# Nanobody Contacts on an Immunity Protein 40 Domain

The target is the Immunity protein 40 domain-containing protein from *Bergeyella zoohelcum*, or possibly one domain of it. The binder is a nanobody, numbered sequentially along the chain shown.

Target sequence: MKRIEQLKDIKSISLVNYGVNNIAFNIQDIKKVLNILKRLNIAVKGGDIWIMRNGELHLTYDNWFCDQLENEMYLMYVERSIEKTQTYIDNYPLDDHAYVEIVI

Starting nanobody sequence: QVQLVESGGGLVQAGGSLTLSCVASGRTSSRYAMGWFRQAPGKEREFVAAISWGGGSTNYADSVKGRFTISRDDAKNTVYLQMNSLKPEETAVYYCAATSFNFPLTKEKIYDYWGQGTQVTVSS

In silico complex, binder last:
């Protein structure tokens, strides 16, 4: 996630201090993130929800995955994985303290 | 892809008990959270119970709490619904479902894979 140039203008939090080589975005920004990933043809393999409390992130253990199906073309997988991620986020309780770690 | 097959439905007297089973096959069935839903004639399908990946968390509809128990045996790729103290209004087709989401397990629309359903009839 962090090496994607097109995401540089979306505020993110590094998870390295929590032992994870990734970044998280506020849940309210995920639609923008997904639109960029879709344009770049990057599939979403899954993700985790983190919650901000007292200036620190805590893993919620709320998560999802989306594996490529047998014989699924990669571009079809990209679209399906983006849509599945959007469905997950749309059904997650709205909380401006929630942060989403995307796994690609 | 995951295929789900329910069994264990049938006719039971009010106050009786029944165990439903759902056998999952296909890729990585143990990675899925599993749910039971039911649909009575003329009604919308409703949530009954769900169990998370590895069985660490369960959820129940208020109407079944304390009477129904969901469990899973990942070695057998099977999810169970133990139904005790059955009521006539629990007559319905019961469906097993699987989702790659670990939350919120009560929402029908997050479930991607569904079984064919098994009929439970509770006589008064």
């Amino acid at each position: 996630m962090k090496r994607i140039e097109q995401l540089k203008d979306i505020k993110s939090i590094s998870l390295v201090n929590y032992g994870v080589n990734n970044i998280a975005f506020n849940i309210q920004d995920i639609k923008k993130v997904l639109n960029i990933l879709k344009r770049l043809n990057i599939a979403v393999k899954g993700g985790d929800i983190w919650i901000m409390r007292n200036g620190e992130l805590h893993l919620t253990y709320d998560n999802w995955f989306c594996d490529q199906l047998e014989n699924e073309m990669y571009l079809m997988y990209v679209e399906r994985s983006i849509e599945k991620t959007q469905t997950y986020i749309d059904n997650y309780p709205l909380d401006d303290h929630a942060y989403v770690e995307i796994v690609i | 892809q995951v295929q789900l097959v329910e069994s264990g439905g049938g006719l039971v007297q009010a106050g009786g008990s029944l165990t439903l089973s759902c056998v999952a096959s296909g890729r990585t069935s143990s990675r899925y959270a599993m749910g039971w839903f039911r649909q009575a004639p003329g009604k919308e399908r409703e949530f009954v119970a769900a169990i998370s990946w590895g069985g660490g968390s369960t959820n129940y509809a208020d109407s079944v709490k304390g009477r129904f128990t969901i469990s899973r045996d990942d070695a057998k790729n099977t999810v169970y619904l133990q139904m005790n103290s059955l009521k006539p209004e629990e007559t319905a087709v019961y469906y097993c479902a699987a989702t790659s989401f670990n939350f919120p397990l009560t929402k029908e629309k997050i479930y991607d894979y569904w079984g064919q359903g098994t009929q439970v009839t509770v006589s008064s």

The structures here are computed, and so is every effect on binding, which reflects how a structure prediction model scored the interface; nothing was measured.

## F65 between CDR3 and CDR1

The parent sequence, always the best design so far, is at first the starting nanobody. The first mutant carries S100D, in CDR3, and is predicted to be severely damaging. In the parent, the backbone of S100 hydrogen-bonds with the backbone of target F65, while its side chain packs against F65 and hydrogen-bonds to that residue's backbone and to target K84. For D100 the model settles on no reliable pose, so its contacts cannot be read. Perhaps the larger, charged side chain fits poorly beside F65, even with the positive K84 nearby. S100 stays.

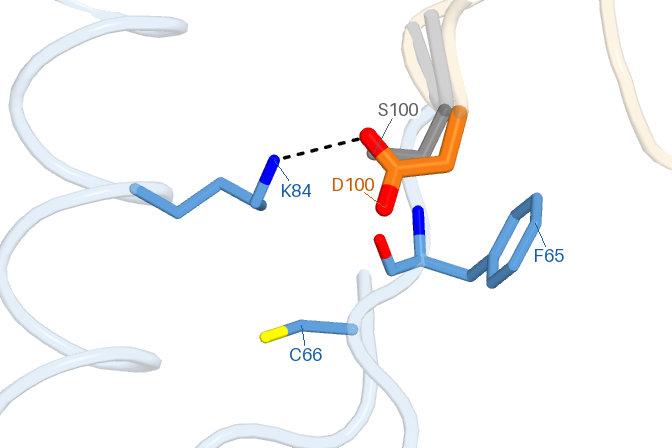
S100D in close-up, with the old side chain in gray, the new one in orange and target residues F65, C66 and K84 in blue. Throughout, dashed lines are the polar contacts of just the one model drawn; the description keeps to bonds found in a majority of the models.

Y32H changes an aromatic residue in CDR1. This mutant is expected to be a weaker binder than the parent sequence. Y32 packs against target F65, and H32 still does, so the list of contacts alone does not account for the loss. A plausible reason is that histidine's smaller, more polar ring makes a poorer partner for the hydrophobic F65. Y32 is kept.

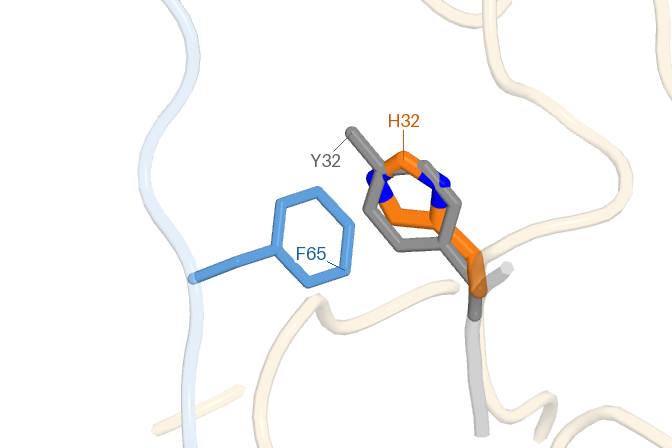
Y32H beside target residue F65.

## CDR3 along D62, N63 and F65

The next mutant, N102D, replaces an amide with an acid in CDR3, and is predicted to be damaging. N102 packs on target N63, shares a backbone-to-backbone hydrogen bond with it, and uses its side chain to hydrogen-bond to the backbone of Y61. D102 gives up the Y61 bond and the backbone pairing. It gains side-chain hydrogen bonds to Y88 and to the backbone of N63, but it also lies against D62. Two negative charges so close together probably repel, which may outweigh the new bonds. The parent sequence remains unchanged.

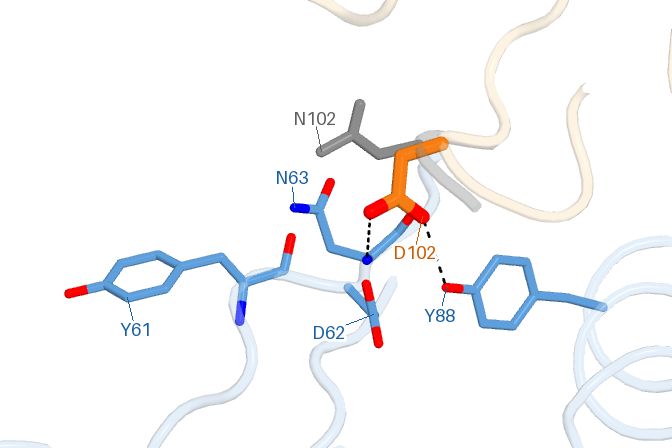
N102D among target residues Y61, D62, N63 and Y88.

S100G returns to the CDR3 position beside F65 and removes the side chain altogether. It is predicted to be advantageous. G100 keeps the backbone-to-backbone hydrogen bond with F65 but loses the serine's packing and its bonds to K84 and to the backbone of F65. Elsewhere, Y32 gains a hydrogen bond to D67, and N102 gains bonds to D62 and Y88. In exchange, the R31–D67 salt bridge, the packing of W53 on N63 and the bond from N102 to the backbone of Y61 disappear. The gain may mean that an uncrowded backbone matters more here than the serine's own contacts. S100G enters the parent sequence.

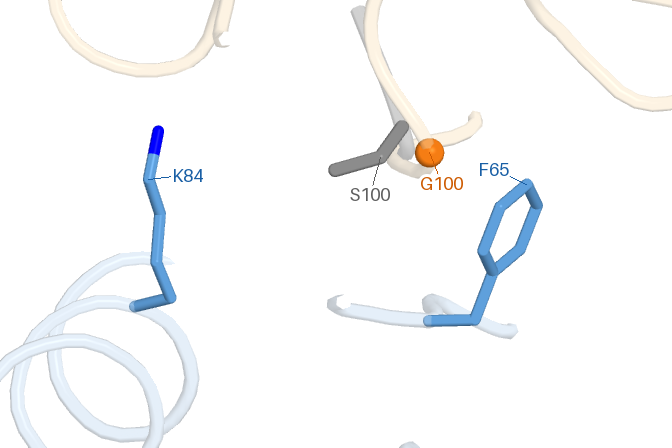
S100G beside target residues F65 and K84.

G100A adds back a single methyl group at the same position, and is predicted to be severely damaging. The backbone bond with F65 survives, and A100 even packs on that ring. R31 regains its salt bridge with D67, and N102 packs on N63. Lost are the hydrogen bonds from Y32 to D67, from N102 to D62 and from the backbone of K109 to K84. The likeliest reading is that there is little room for any side chain here, since extra contact with F65 brings no benefit. G100 stays in the parent sequence.

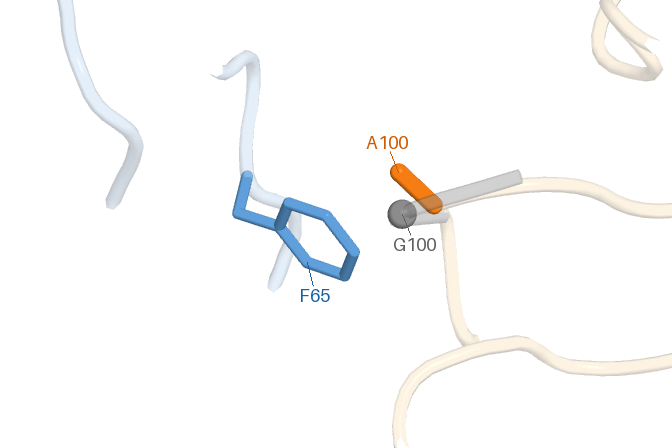
G100A beside target residue F65.

## Position 101 beside W64, K84 and Y88

F101R swaps an aromatic side chain in CDR3 for a long, positively charged one. The mutant is expected to be a far weaker binder. F101 packs against target residues W64, K84, T87 and Y88. With R101 the model offers no pose firm enough to interpret, so only the old contacts are known. Losing the aromatic ring and placing a positive charge near K84 would both be expected to hurt. The parent sequence keeps F101.

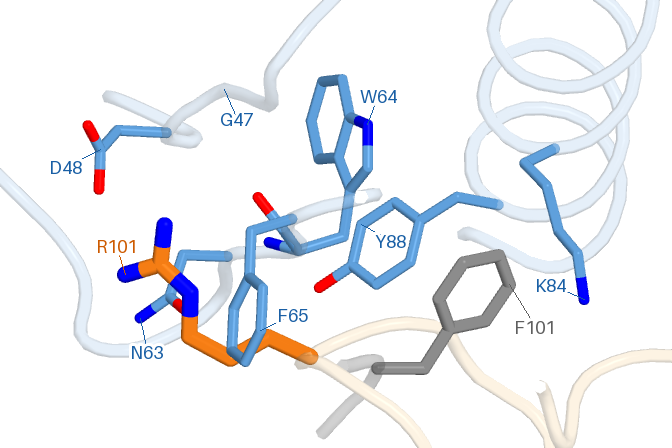
F101R, laid onto the earlier design's pose, near target residues W64, K84 and Y88.

In F101G the same side chain is removed rather than replaced. This change, too, is predicted to be damaging, though less drastically than F101R. G101 makes only slight contact with N63 and W64. Around it, T99 and the backbone of G100 pick up hydrogen bonds to K84, and K109 forms a salt bridge with E83. Y32 loses its bond to D67, while K109 loses its backbone bond to K84 and its packing on T87. The new polar contacts apparently do not make up for the missing aromatic surface, and F101 is retained.

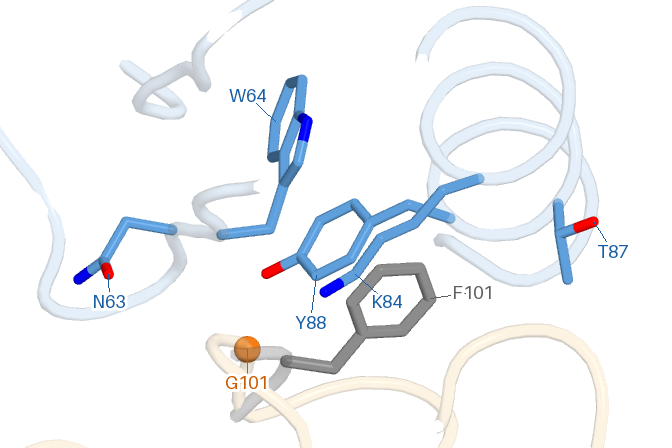
F101G among target residues N63, W64, K84, T87 and Y88.

## CDR3 near K84, T87 and N91

I110V trims one carbon from a hydrophobic side chain late in CDR3. It is predicted to be tolerated, with binding about the same as the parent's. I110 touches the target through its backbone, which hydrogen-bonds to K84, and V110 makes the same bond. Two side chains so alike in size and character would be expected to behave similarly. With no clear gain, the change is not carried forward.

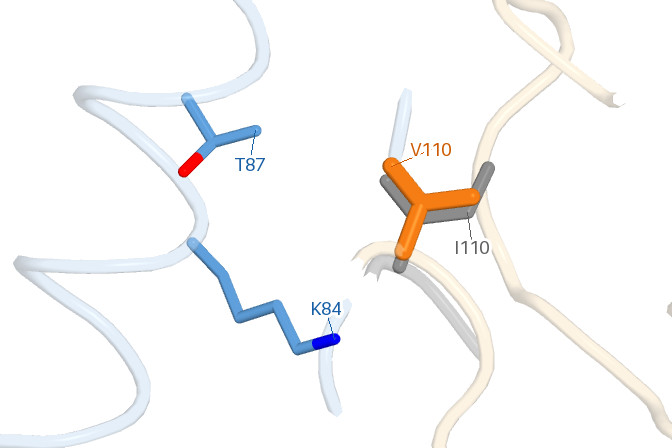
I110V near target residues K84 and T87.

I110F puts a large aromatic ring at that position. The prediction is strongly unfavorable. F110 packs on T87 and N91, but the backbone bond to K84 is gone. Other contacts shift as well: R31 regains its salt bridge with D67, W53 packs on F65 and N102 on N63, whereas Y32 loses its bond to D67, N102 its bond to D62, and D112 its salt bridge with R80. The ring's bulk probably disturbs the loop, costing more than its new packing returns. I110 remains.

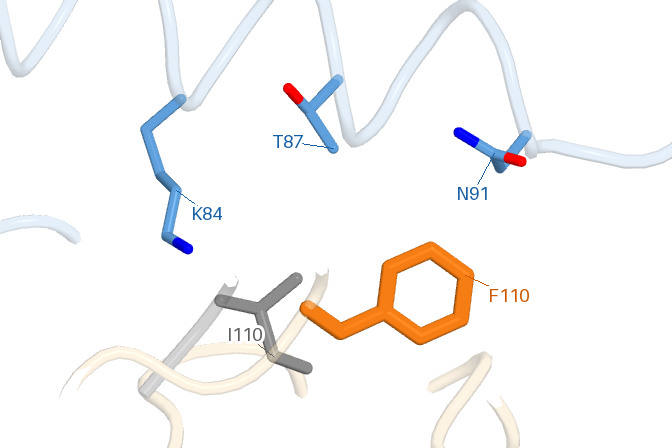
I110F near target residues K84, T87 and N91.

K107L exchanges a charged CDR3 side chain for a hydrophobic one, and is predicted to be advantageous. K107 hydrogen-bonds to target N91. L107 has no such bond and only grazes T87 and N91. The contacts therefore do not explain the improvement; on their own they would suggest a loss. The change nevertheless joins S100G in the parent sequence.

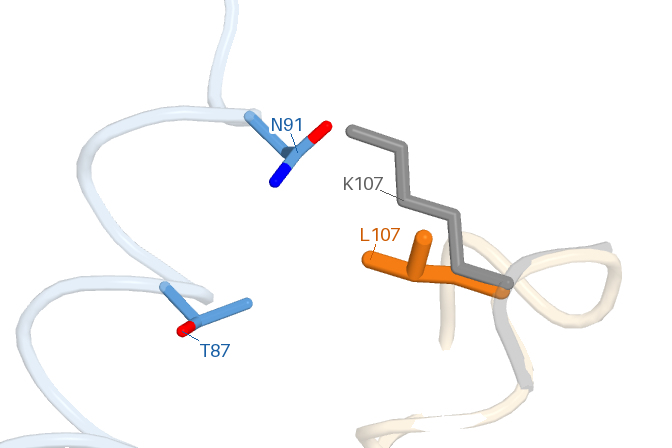
K107L near target residues T87 and N91.

## From CDR2 to the basic patch at R80 and K84

G54S adds a small polar side chain in CDR2. The mutant is expected to bind about as well as the parent sequence. Neither G54 nor S54 has a steady contact with the target, which fits a change that makes little difference. The parent sequence keeps its glycine.

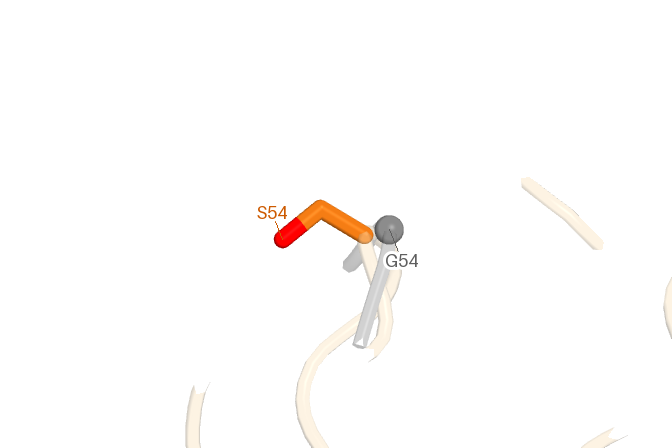
G54S in CDR2, with no target residue close enough to be drawn.

N102T revisits the CDR3 position that faces N63, replacing the amide with a smaller side chain that carries a hydroxyl. It is expected to be a stronger binder. In the current parent, N102 hydrogen-bonds to D62 and Y88, packs on D62, and pairs backbone to backbone with N63. T102 keeps that pairing and the bond to Y88. It gives up D62, instead packing on N63 and hydrogen-bonding to its backbone through the side chain. The closer engagement of N63 may be what helps. N102T is carried forward.

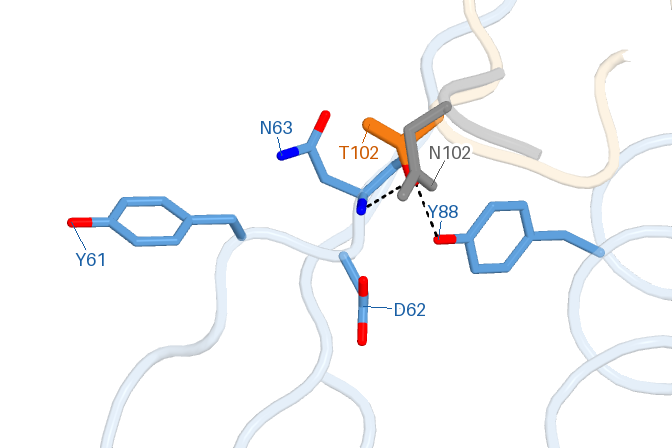
N102T among target residues Y61, D62, N63 and Y88.

D112H changes an acid near the end of CDR3, and is predicted to be severely damaging. D112 forms salt bridges with two basic target residues, R80 and K84. No trustworthy pose emerges for H112, so what replaces those bridges is unknown. Still, the loss of a negative charge facing two positive ones is a reasonable explanation. D112 stays.

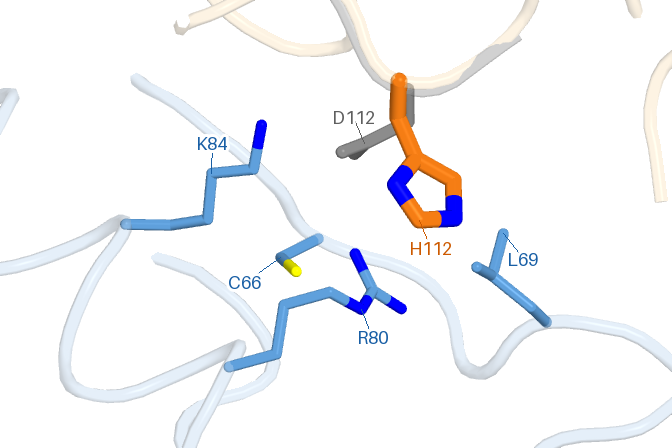
D112H, laid onto the earlier design's pose, near target residues R80 and K84.

## CDR2 and CDR3 at N63 and F65

W53R replaces a large aromatic residue in CDR2 with a long, charged one. It is predicted to be advantageous. W53 packed on N63 and F65 in the starting nanobody, but in the current parent sequence it has no steady contact with the target. R53 hydrogen-bonds to N63. Nearby, R31 regains its salt bridge with D67 as Y32 loses its hydrogen bond to the same residue. A polar side chain able to bond with N63 may simply be more useful here than an idle aromatic one. The parent sequence now includes W53R.

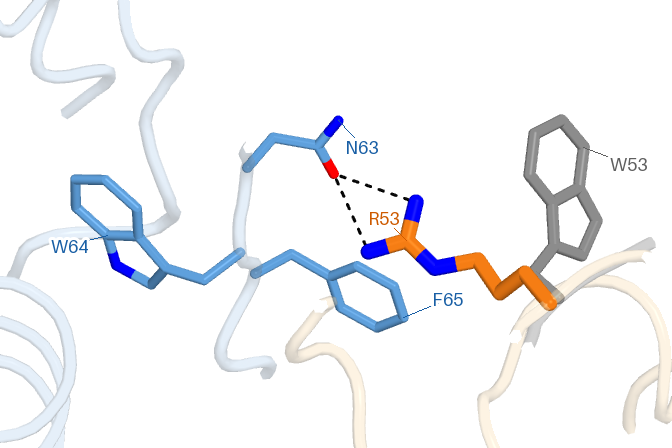
W53R near target residues N63, W64 and F65.

G100F places a bulky ring at the CDR3 glycine, and the mutant is expected to be a much weaker binder. F100 packs on F65, but the backbone-to-backbone hydrogen bond that G100 made with that residue is lost. So are the R31–D67 salt bridge and the packing of Y32 on F65. The large side chain probably crowds out neighbors that were already using this surface. G100 is kept.

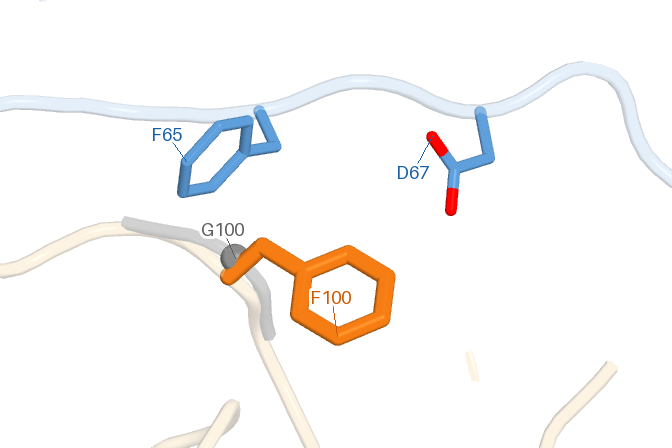
G100F near target residues F65 and D67.

## CDR3 against W64, Y88 and P93

F103S replaces another CDR3 aromatic residue with a small polar one, and is predicted to be severely damaging. F103 packs across D62, Y88, N91, Y92 and P93; S103 has no steady contact with any of them. L105 now packs on N91, but P104 no longer does, and T102 loses its hydrogen bond to Y88. Serine is too small and polar to replace that broad hydrophobic contact, which probably accounts for much of the loss. F103 stays.

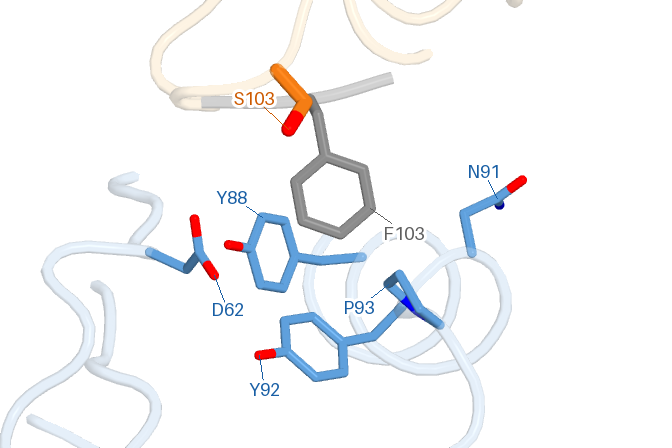
F103S among target residues D62, Y88, N91, Y92 and P93.

F101V tests a smaller hydrophobic side chain at position 101. It is predicted to be damaging. V101 packs on W64, K84 and Y88, the same three residues F101 touches in the current parent, though the backbone bond from K109 to K84 is lost. Being hydrophobic seems not to be enough: valine lacks the size and aromatic character that phenylalanine brings to W64 and Y88. The parent sequence is unchanged.

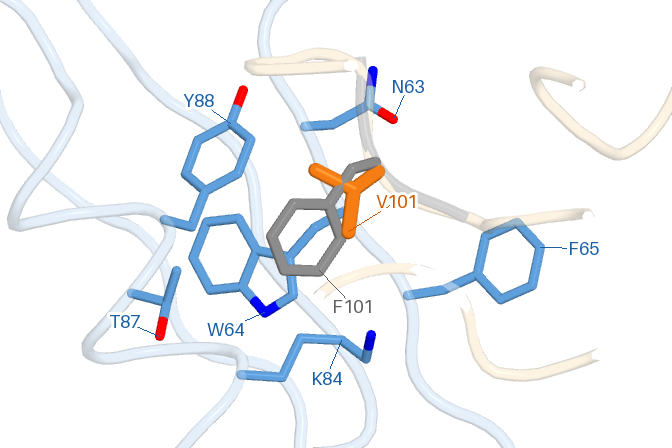
F101V near target residues W64, K84 and Y88.

T102G strips the side chain from position 102, and the mutant is expected to be a far weaker binder. The backbone-to-backbone hydrogen bond with N63 persists. Everything the threonine side chain supplied is gone: its packing on N63, its bond to the backbone of N63 and its bond to Y88. Those losses offer a direct explanation, so T102 remains.

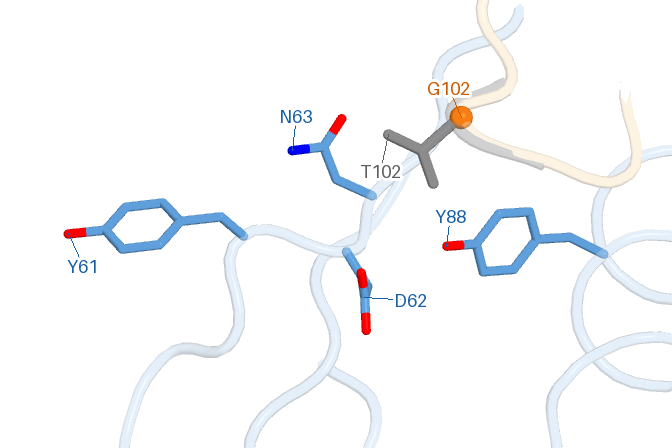
T102G among target residues Y61, D62, N63 and Y88.

## The best design

The best design is the parent sequence as it now stands, the starting nanobody with W53R + S100G + N102T + K107L. It is predicted to bind far more strongly than the starting nanobody.

Best nanobody sequence: QVQLVESGGGLVQAGGSLTLSCVASGRTSSRYAMGWFRQAPGKEREFVAAISRGGGSTNYADSVKGRFTISRDDAKNTVYLQMNSLKPEETAVYYCAATGFTFPLTLEKIYDYWGQGTQVTVSS

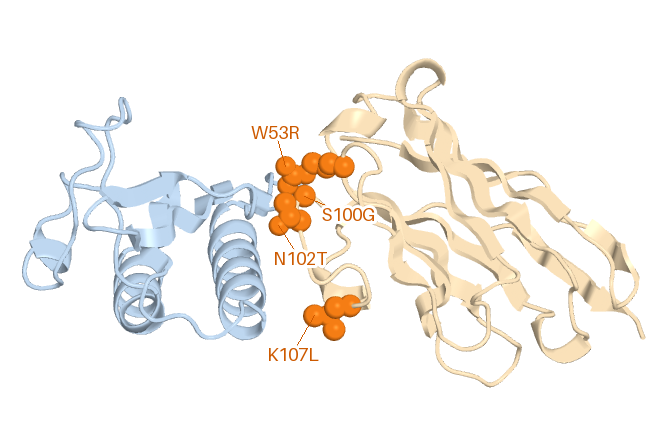
The whole complex of the best design, with the target in pale blue, the binder in pale orange and the side chains that differ from the start as orange spheres.

## What this target wants from a binder

The predictions place most of the interface on CDR3. At position 100 they favor glycine, whose backbone pairs with target F65. Serine, alanine, aspartate and phenylalanine all fare worse there, so the advice is to avoid any side chain, even one that adds contact with F65.

Positions 101 and 103 call for large aromatic side chains. F101 lies against W64, K84 and Y88, and arginine, glycine and valine are all poorer substitutes. F103 covers D62, Y88, N91, Y92 and P93; only serine was tried in its place, with a large predicted loss.

Position 102 favors a small side chain that can hydrogen-bond, with threonine engaging N63 and Y88. Glycine gives up too much, and an acid is best avoided next to D62. Position 112 appears to need a negative charge facing R80 and K84, although histidine is the only alternative tested. At position 110, a medium-sized aliphatic residue is favored, and a bulky aromatic one is not.

In CDR1, tyrosine is favored over histidine at position 32, against F65. In CDR2, arginine at position 53 is favored for its bond to N63, while position 54 seems indifferent to a small change. Leucine at position 107 is also favored, for reasons the contacts leave open.